Nanobody design against an actinomycete stress-response A/B barrel protein

The target is a stress-response A/B barrel domain-containing protein from Actinomycetes, possibly just one domain of it. Its site is a helical stretch near the C-terminus and the strand that follows.

Target sequence: MITHIALFKLKDGIERSSPSVVEAEKFARAVGSHVPELVDWRVGWNMVDRDISYDFAVIGVLPDLAALEKYQANAFHQESVQKWREISDWVVADLEDS

Starting nanobody: EVQLVESGGGLVQAGGSLRLSCAASGFTFSKSYLTWYRQAPGKEREWVAAITPRSVTDYADSVKGRFTISRDNSKNTVYLQMNSLKPEDTAVYYCNVRVDYRHTGPEFYWGQGTQVTVSS

This is the structural model for those sequences.
């Protein structure tokens, strides 16, 4: 099992309430139902404000590397990524279950 | 500078074939995610096919079985082989690349597009 984690930080001057962010959030929340390879999908806004905090997170669980590659190629997921690219920067980690 | 140049478009009769190419430079091609999009007049841009660094592919239902995406890392080129073309395949076809940057995330780059016209 692979746990895919992404942490997003909104670009300077972009507010969580803006239309572009609201739309990007809708896409991110819908990824779990549009990517059949995902075993689990969780997203959410940061609720504890620290200097090291990111603003939004996604967590996806995939059975193996081939499934992760299918997730990366998936059309709906790629559309979500493009919307998030316009409003944020982010970092990723992919963890193997022990 | 990232550059993507599409070629291979043209006029073809229904049932015919075309092979599109997208020549790339300015990034590590072997680590990139490549996608073909198309846009017909008056329509929104449509995702067509994607290929990952490890050559995992996916296709829109409307082209599955007819189109094949492939990559040649030695030539920094992604291809779209289009067989059994239909008039509804008429569009400008765009190459798109996702390049991942440490600390900021992915950036997306687009080619200029190449016209494909399928006559009935």
């Amino acid at each position: 099992m692979i746990t895919h984690i992404a942490l997003f930080k909104l670009k300077d001057g972009i507010e969580r309430s803006s239309p572009s962010v609201v739309e990007a959030e809708k896409f991110a929340r819908a990824v779990g139902s549009h990517v059949p390879e995902l075993v689990d999908w969780r997203v959410g806004w940061n609720m504890v404000d620290r200097d090291i905090s990111y603003d939004f997170a996604v967590i996806g669980v995939l059975p193996d590397l081939a499934a992760l590659e299918k997730y990366q190629a998936n059309a709906f997921h790629q559309e979500s990524v493009q919307k998030w690219r316009e409003i944020s920067d982010w970092v990723v980690a992919d963890l193997e279950d022990s | 500078e990232v550059q993507l140049v599409e070629s291979g478009g043209g006029l073809v009769q229904a049932g015919g074939s075309l092979r599109l190419s997208c020549a790339a430079s300015g990034f590590t091609f072997s680590k990139s995610y490549l996608t073909w999009y198309r846009q017909a007049p008056g329509k929104e841009r449509e995702w067509v096919a994607a290929i990952t660094p490890r050559s995992v592919t996916d296709y829109a239902d409307s082209v599955k079985g007819r189109f094949t995406i492939s990559r040649d890392n030695s030539k920094n080129t992604v291809y779209l082989q289009m067989n059994s073309l239909k008039p509804e395949d008429t569009a400008v076809y765009y190459c798109n690349v996702r390049v991942d940057y440490r600390h900021t995330g992915p950036e997306f780059y687009w080619g200029q597009g190449t016209q494909v016209t399928v006559s009935s």

Numbering runs sequentially along each chain, without an antibody scheme. All structures and binding outcomes here are computed, and none is measured. Every change is made in the binder, starting from the best version so far, called the working design.

Changing arginine 54 to serine and proline 106 to alanine raises predicted affinity. In CDR2, Arg54 rests against the target's Leu65 and Glu69, whereas Ser54 hydrogen-bonds to Glu69 through both backbone and side chain. A short hydroxyl may suit that carboxylate better than a long, flexible arginine. In CDR3, Ala106 gives up proline's contact with the target's Val81 but keeps those with Arg85 and Trp90. The binder's Arg98 also gains a bond to the backbone of the target's Gln72. Both changes enter the working design.

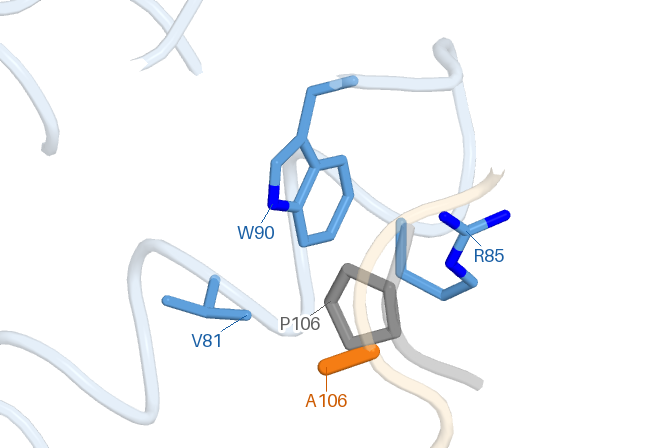
Proline 106 to alanine, with the old side chain gray, the new one orange, and the target's Val81, Arg85 and Trp90 blue. The close-ups each come from a single predicted structure, whose polar contacts are dashed; the text follows the consensus of the predictions, so the two can differ.

The next variant takes arginine 98 to valine and alanine 106 to methionine, and is predicted to bind much more loosely than the working design. Valine cannot replace Arg98's hydrogen bonds to the target's Gln72, and methionine may crowd the target's Trp90. The model cannot place this binder reliably, so both explanations are inferences.

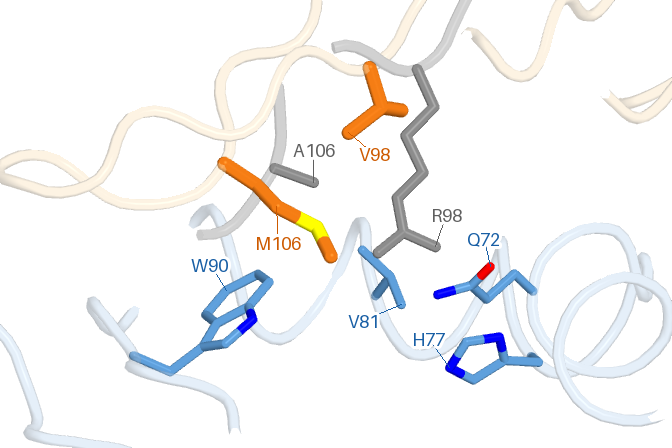
Alanine 106 to methionine and arginine 98 to valine, near the target's Gln72, His77, Val81 and Trp90.

The model suggests that serine 54 to glycine, arginine 98 to glutamine and threonine 104 to serine leave affinity far lower. No dependable complex emerges. The changes remove the hydroxyl that bonds to the target's Glu69, shorten the side chain reaching Gln72, and trim a methyl group beside Asp89.

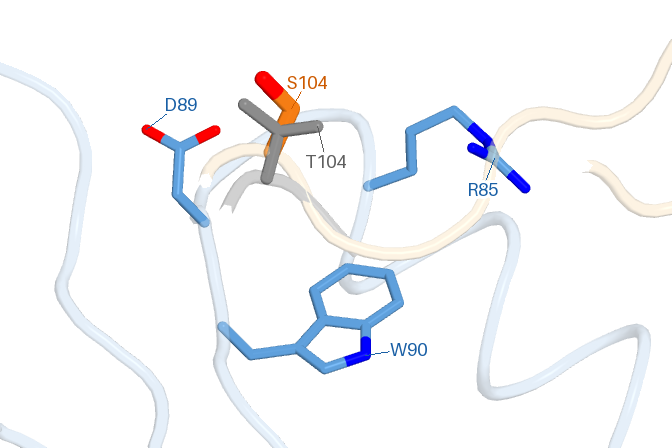
Threonine 104 to serine, beside the target's Arg85, Asp89 and Trp90.

Swapped into the working design, tyrosine 33 to glutamine, threonine 52 to tryptophan and threonine 104 to glutamate severely impair predicted binding. The docking is uncertain. Glutamine may lose Tyr33's packing against the target's Glu69, Gln72 and Ala73, while tryptophan replaces a small bonding partner of Glu69 with a bulky ring. Glutamate brings negative charge toward the target's Asp89.

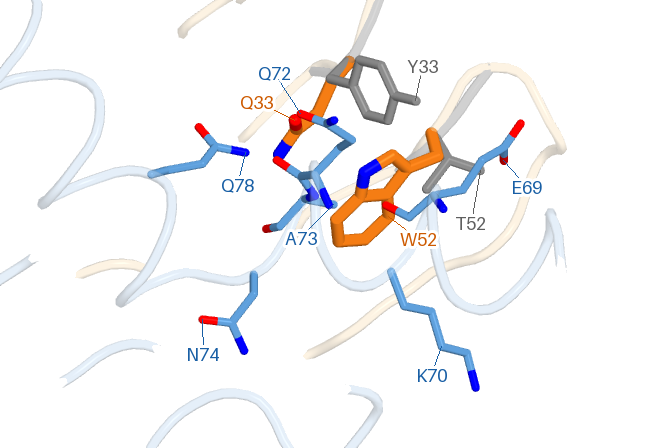
Threonine 52 to tryptophan and tyrosine 33 to glutamine, laid onto the earlier pose near the target's Glu69, Gln72 and Ala73.

The computed consequence of serine 54 to tyrosine with threonine 104 to valine is greatly weakened binding, with no settled arrangement of the chains. Tyrosine's hydroxyl probably lies too far out to copy serine's bond to the target's Glu69. Valine keeps threonine's shape but offers nothing polar beside the target's Asp89.

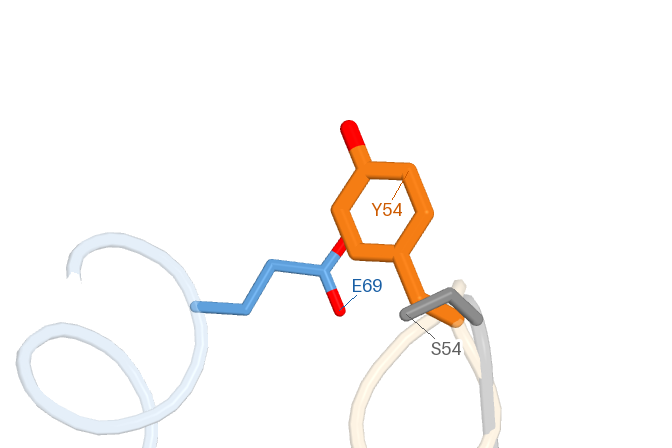
Serine 54 to tyrosine, laid onto the earlier pose by the target's Glu69.

If threonine 52 to isoleucine and threonine 104 to serine are tested together, they should come out behind the working design. Ile52 lies against the target's Glu69, Gln72 and Ala73 but loses threonine's hydrogen bond to Glu69. Ser104 loses the backbone bond to Arg85 and only grazes Asp89 and Trp90. The binder's Arg98 also stops bonding to Gln72. New contacts along CDR2 apparently do not make up for these losses.

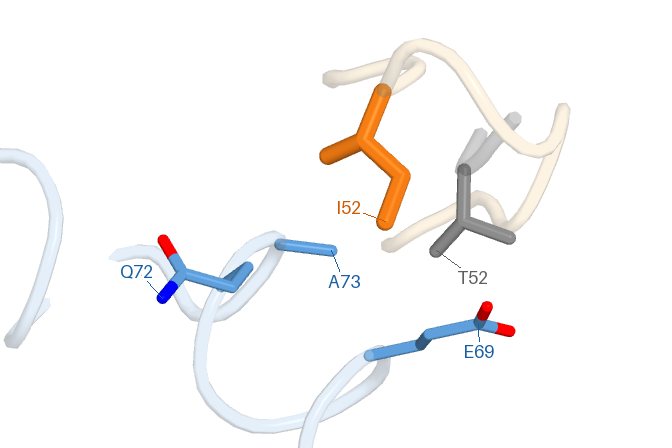
Threonine 52 to isoleucine, against the target's Glu69, Gln72 and Ala73.

Changing alanine 50 to glycine, threonine 104 to methionine and glycine 105 to serine sharply lowers predicted affinity, and leaves the binder's position unresolved. Ala50 has only marginal contact with the target's Ala73. The other two positions make backbone hydrogen bonds, Thr104 to the target's Arg85 and Gly105 to Trp90, and larger side chains could disturb that close approach.

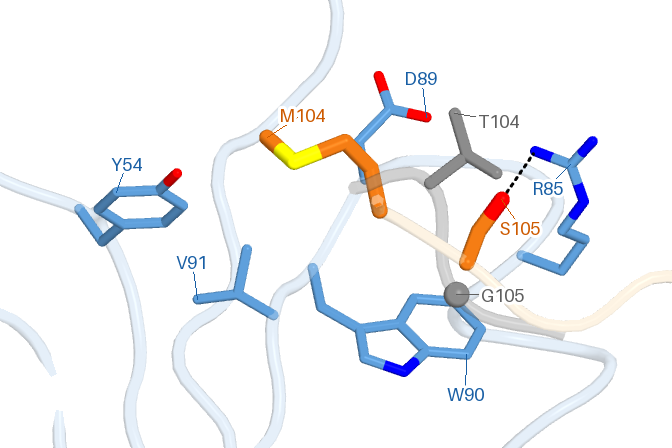
Threonine 104 to methionine and glycine 105 to serine, near the target's Tyr54, Arg85, Asp89, Trp90 and Val91.

With tyrosine 33 to isoleucine, aspartate 58 to proline and histidine 103 to tyrosine, the result is a tighter predicted binder. Ile33 in CDR1 keeps contact with the target's Gln72 and Ala73 while leaving Glu69. Pro58 just brushes Ala73, and Tyr103, like the histidine, only skims the target's strand. The binder's Thr35 gains a hydrogen bond to the target's Gln78, although Arg98 loses its bonds to Gln72. The smaller isoleucine may let the helix settle differently, but its contribution is not isolated. All three changes carry forward.

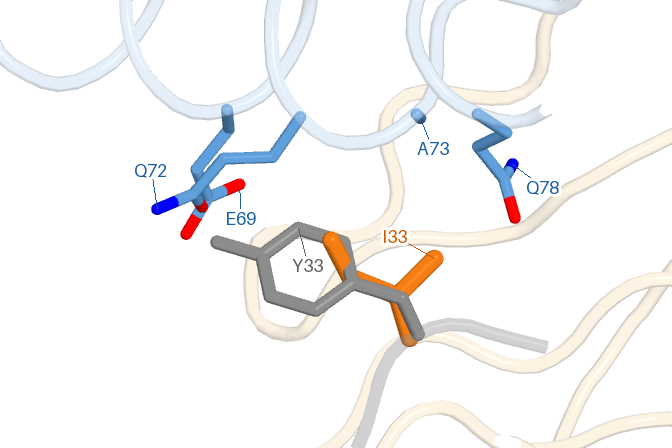
Tyrosine 33 to isoleucine, beside the target's Glu69, Gln72, Ala73 and Gln78.

The model suggests that alanine 50 to tryptophan with arginine 98 to valine leaves affinity far lower, and it offers no trustworthy complex. Ala50 sits at the fringe of the target's Ala73 and Gln78, where there may be no room for an indole. Arg98 now contacts the target's Gln72, His77 and Val81 only lightly, so lost hydrogen bonds there cannot explain this result.

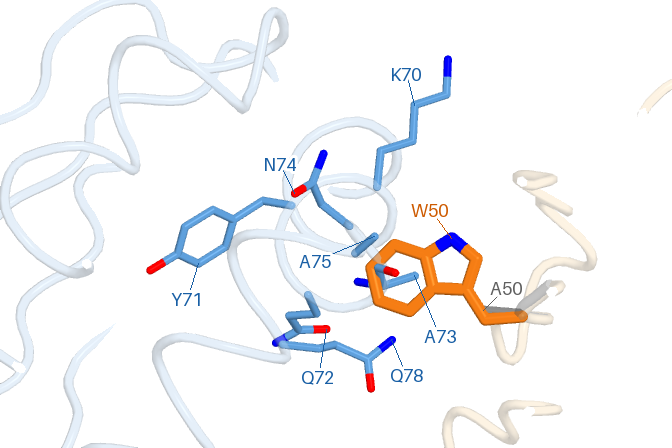
Alanine 50 to tryptophan, laid onto the earlier pose near the target's Ala73, Ala75 and Gln78.

Introducing serine 54 to arginine and glutamate 107 to lysine badly impairs predicted binding. No reliable placement is found, but the chemistry suggests a cause. The binder's Glu107 forms a salt bridge with the target's Arg85, and lysine would turn that attraction into repulsion. Serine's hydroxyl bond to the target's Glu69 goes too.

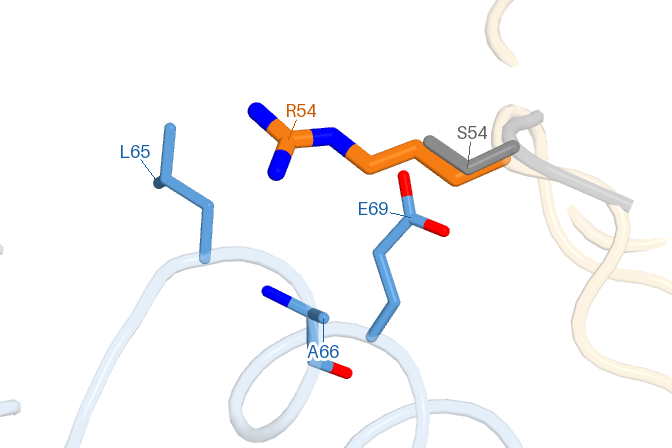
Serine 54 to arginine, laid onto the earlier pose near the target's Leu65, Ala66 and Glu69.

The computed consequence of isoleucine 33 to tyrosine, serine 54 to arginine and proline 58 to aspartate is much weaker binding. All three restore starting residues. Tyr33 contacts the target's Gln72 but not Ala73, Arg54 leans on Glu69 without serine's hydrogen bonds, and Asp58 grazes Ala73 and Asn74. The binder's Arg98 regains a bond to Gln72, which is evidently not enough. This supports the working design's three residues as a group.

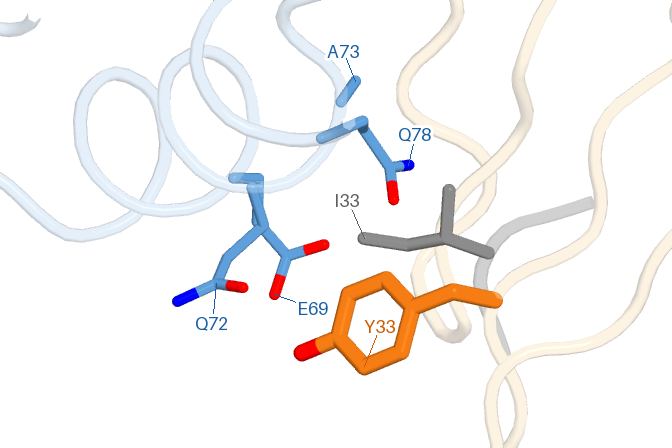
Isoleucine 33 to tyrosine, beside the target's Glu69, Gln72, Ala73 and Gln78.

A variant with arginine 98 to tryptophan, threonine 104 to aspartate and alanine 106 to threonine should come out far behind the working design. Trp98 lies against the target's Gln72, His77 and Val81, and Thr106 adds a side-chain bond to Arg85 while losing contact with Trp90. However, Asp104 has no lasting contact with the target, and the backbone pairing of the binder's positions 104 and 105 with Trp90 disappears. That pairing seems worth more than the added contacts.

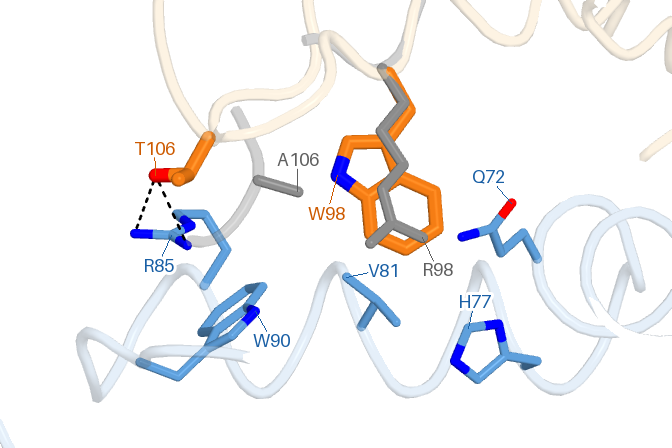
Arginine 98 to tryptophan and alanine 106 to threonine, among the target's Gln72, His77, Val81, Arg85 and Trp90.

Changing proline 53 to alanine and phenylalanine 108 to tryptophan lowers predicted affinity steeply, and the binding geometry becomes uncertain. Pro53 hardly meets the target's Glu69 but may shape CDR2 between the two residues that bond to it. Phe108 rests on the target's Val81 and Gln82, where a larger ring may not fit.

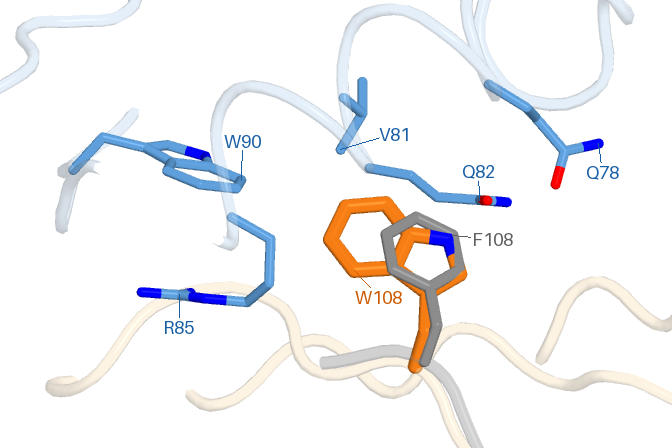
Phenylalanine 108 to tryptophan, laid onto the earlier pose near the target's Gln78, Val81, Gln82 and Arg85.

Glycine 105 to valine with phenylalanine 108 to methionine gives a far looser predicted binder, which the model cannot dock with confidence. A branched side chain could obstruct Gly105's backbone bond to the target's Trp90. Methionine remains hydrophobic but lacks the flat ring that covers the target's Val81 and Gln82.

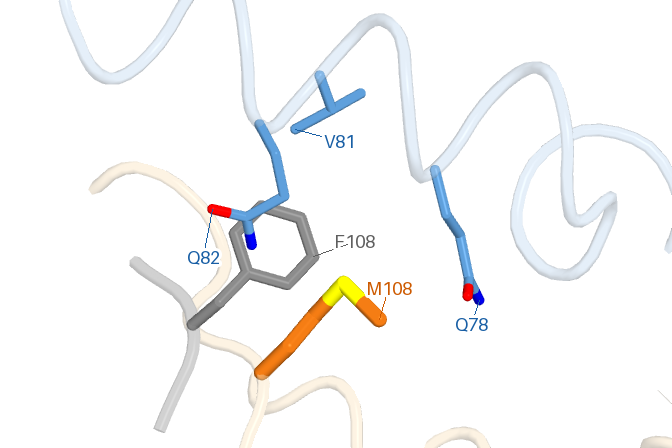
Phenylalanine 108 to methionine, beside the target's Gln78, Val81 and Gln82.

The model suggests that threonine 104 to aspartate with alanine 106 to proline leaves affinity far lower. Pro106 keeps alanine's contacts with the target's Arg85 and Trp90. Asp104 retains the backbone bond to Arg85, but loses the one to Trp90 and sits close to the target's Asp89. Repulsion between the two carboxylates is a plausible cause, and would fit the other variants with an acid at position 104.

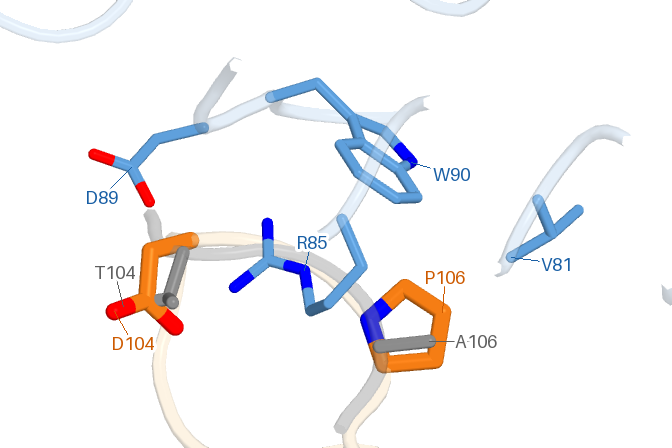
Threonine 104 to aspartate and alanine 106 to proline, near the target's Val81, Arg85, Asp89 and Trp90.

Placed in the working design, alanine 50 to leucine and serine 54 to methionine strongly impair predicted binding. With no credible complex to inspect, the reasons are tentative. Leucine may crowd the target's Ala73 and Gln78, and methionine has no hydroxyl to offer Glu69.

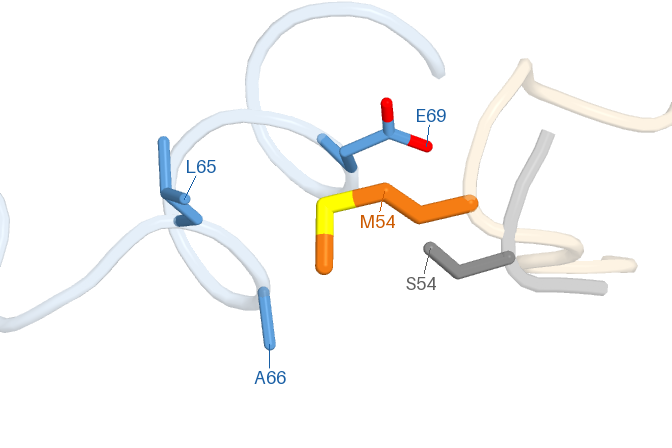
Serine 54 to methionine, near the target's Leu65, Ala66 and Glu69.

The computed consequence of isoleucine 33 to glutamine, serine 54 to histidine and alanine 106 to glutamate is greatly weakened binding, without a well-defined docking. Glutamine puts a polar group where isoleucine meets the target's Gln72 and Ala73, and histidine may not reproduce serine's bonding to Glu69. Glutamate's charge could suit the target's Arg85, though its length may be awkward beside Trp90.

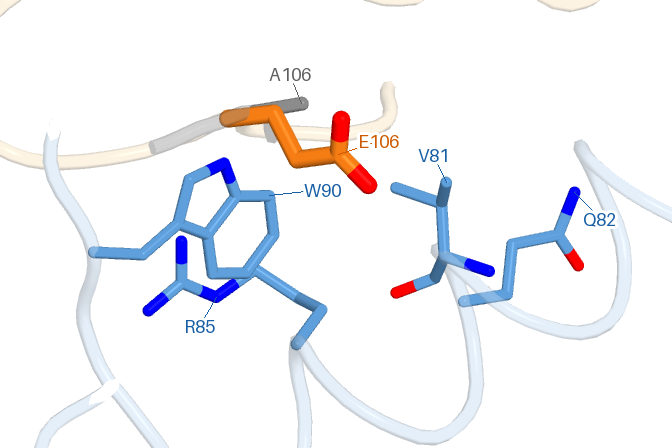
Alanine 106 to glutamate, laid onto the earlier pose near the target's Val81, Gln82, Arg85 and Trp90.

If lysine 31 to arginine and alanine 106 to aspartate are tested, they should come out ahead of the working design. Neither residue at position 31 holds a contact with the target. Asp106 keeps the backbone bond to the target's Arg85 and the contact with Trp90. Meanwhile, the binder's Arg98 gains a bond to the backbone of Gln72 and settles against Val81. A short acid near Arg85 may be electrostatically favorable, but no new salt bridge appears, and contacts at the changed positions do not explain the gain. Both changes are kept.

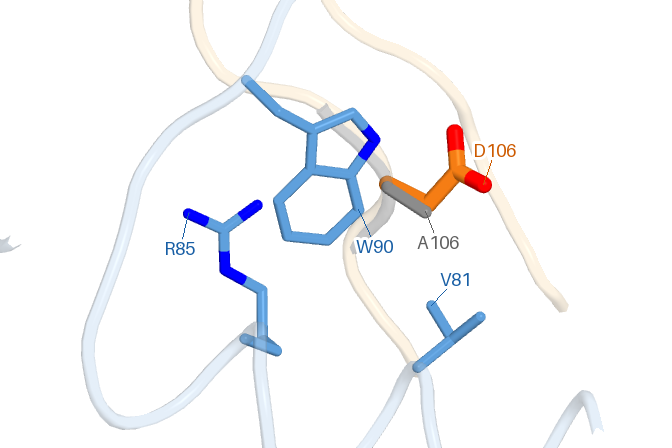
Alanine 106 to aspartate, beside the target's Val81, Arg85 and Trp90.

Changing serine 32 to alanine, threonine 104 to serine and aspartate 106 to alanine lowers predicted affinity. Position 32 stays clear of the target. Ser104 keeps the backbone bond to the target's Arg85 but loses the one to Trp90. Ala106 makes the same contacts as aspartate, yet the binder's Arg98 loses its hold on the target's Gln72 and Val81. This hints that Asp106 helps position Arg98, although the accompanying changes leave that open. The working design stands.

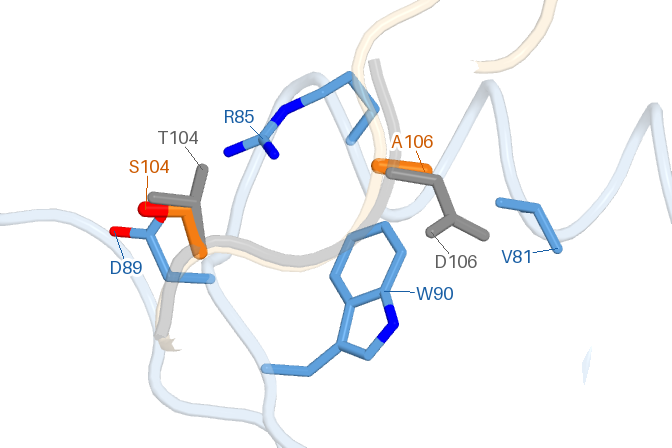
Threonine 104 to serine and aspartate 106 to alanine, near the target's Val81, Arg85, Asp89 and Trp90.

The best design overall therefore carries Arg31, Ile33, Ser54, Pro58, Tyr103 and Asp106. It is predicted to bind far better than the starting nanobody, with a confidently modelled interface.

Final sequence: EVQLVESGGGLVQAGGSLRLSCAASGFTFSRSILTWYRQAPGKEREWVAAITPSSVTPYADSVKGRFTISRDNSKNTVYLQMNSLKPEDTAVYYCNVRVDYRYTGDEFYWGQGTQVTVSS

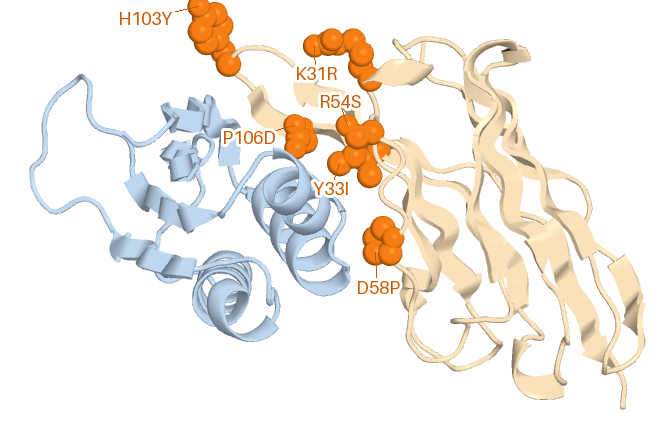
The whole final complex, with the target pale blue, the binder pale orange, and side chains that differ from the start as orange spheres.

Along the target's helical stretch, the predictions favor small hydroxyl side chains at binder positions 52 and 54 to bond with Glu69, and a compact hydrophobic residue at 33 against Gln72 and Ala73. The binder's Thr35 and Tyr37 supply hydrogen bonds to Gln78 and Gln82, while Trp47 and Val56 cover Ala75 and Lys70. Arg98 reaches Gln72 and Val81, and Phe108 lays its ring over Val81 and Gln82.

At the target's strand, they favor Thr104 and Gly105 in the binder, pairing backbone to backbone with Trp90. Alanine or aspartate suits position 106, with aspartate in the best design, and Glu107 provides the salt bridge to the target's Arg85. The predictions argue against an acid at binder position 104, a positive charge at 107, bulk at 50, 52, 54 or 105, and replacing Arg98 or Phe108. Since every variant combines changes, these preferences are inferred from patterns, and none is established for a single residue.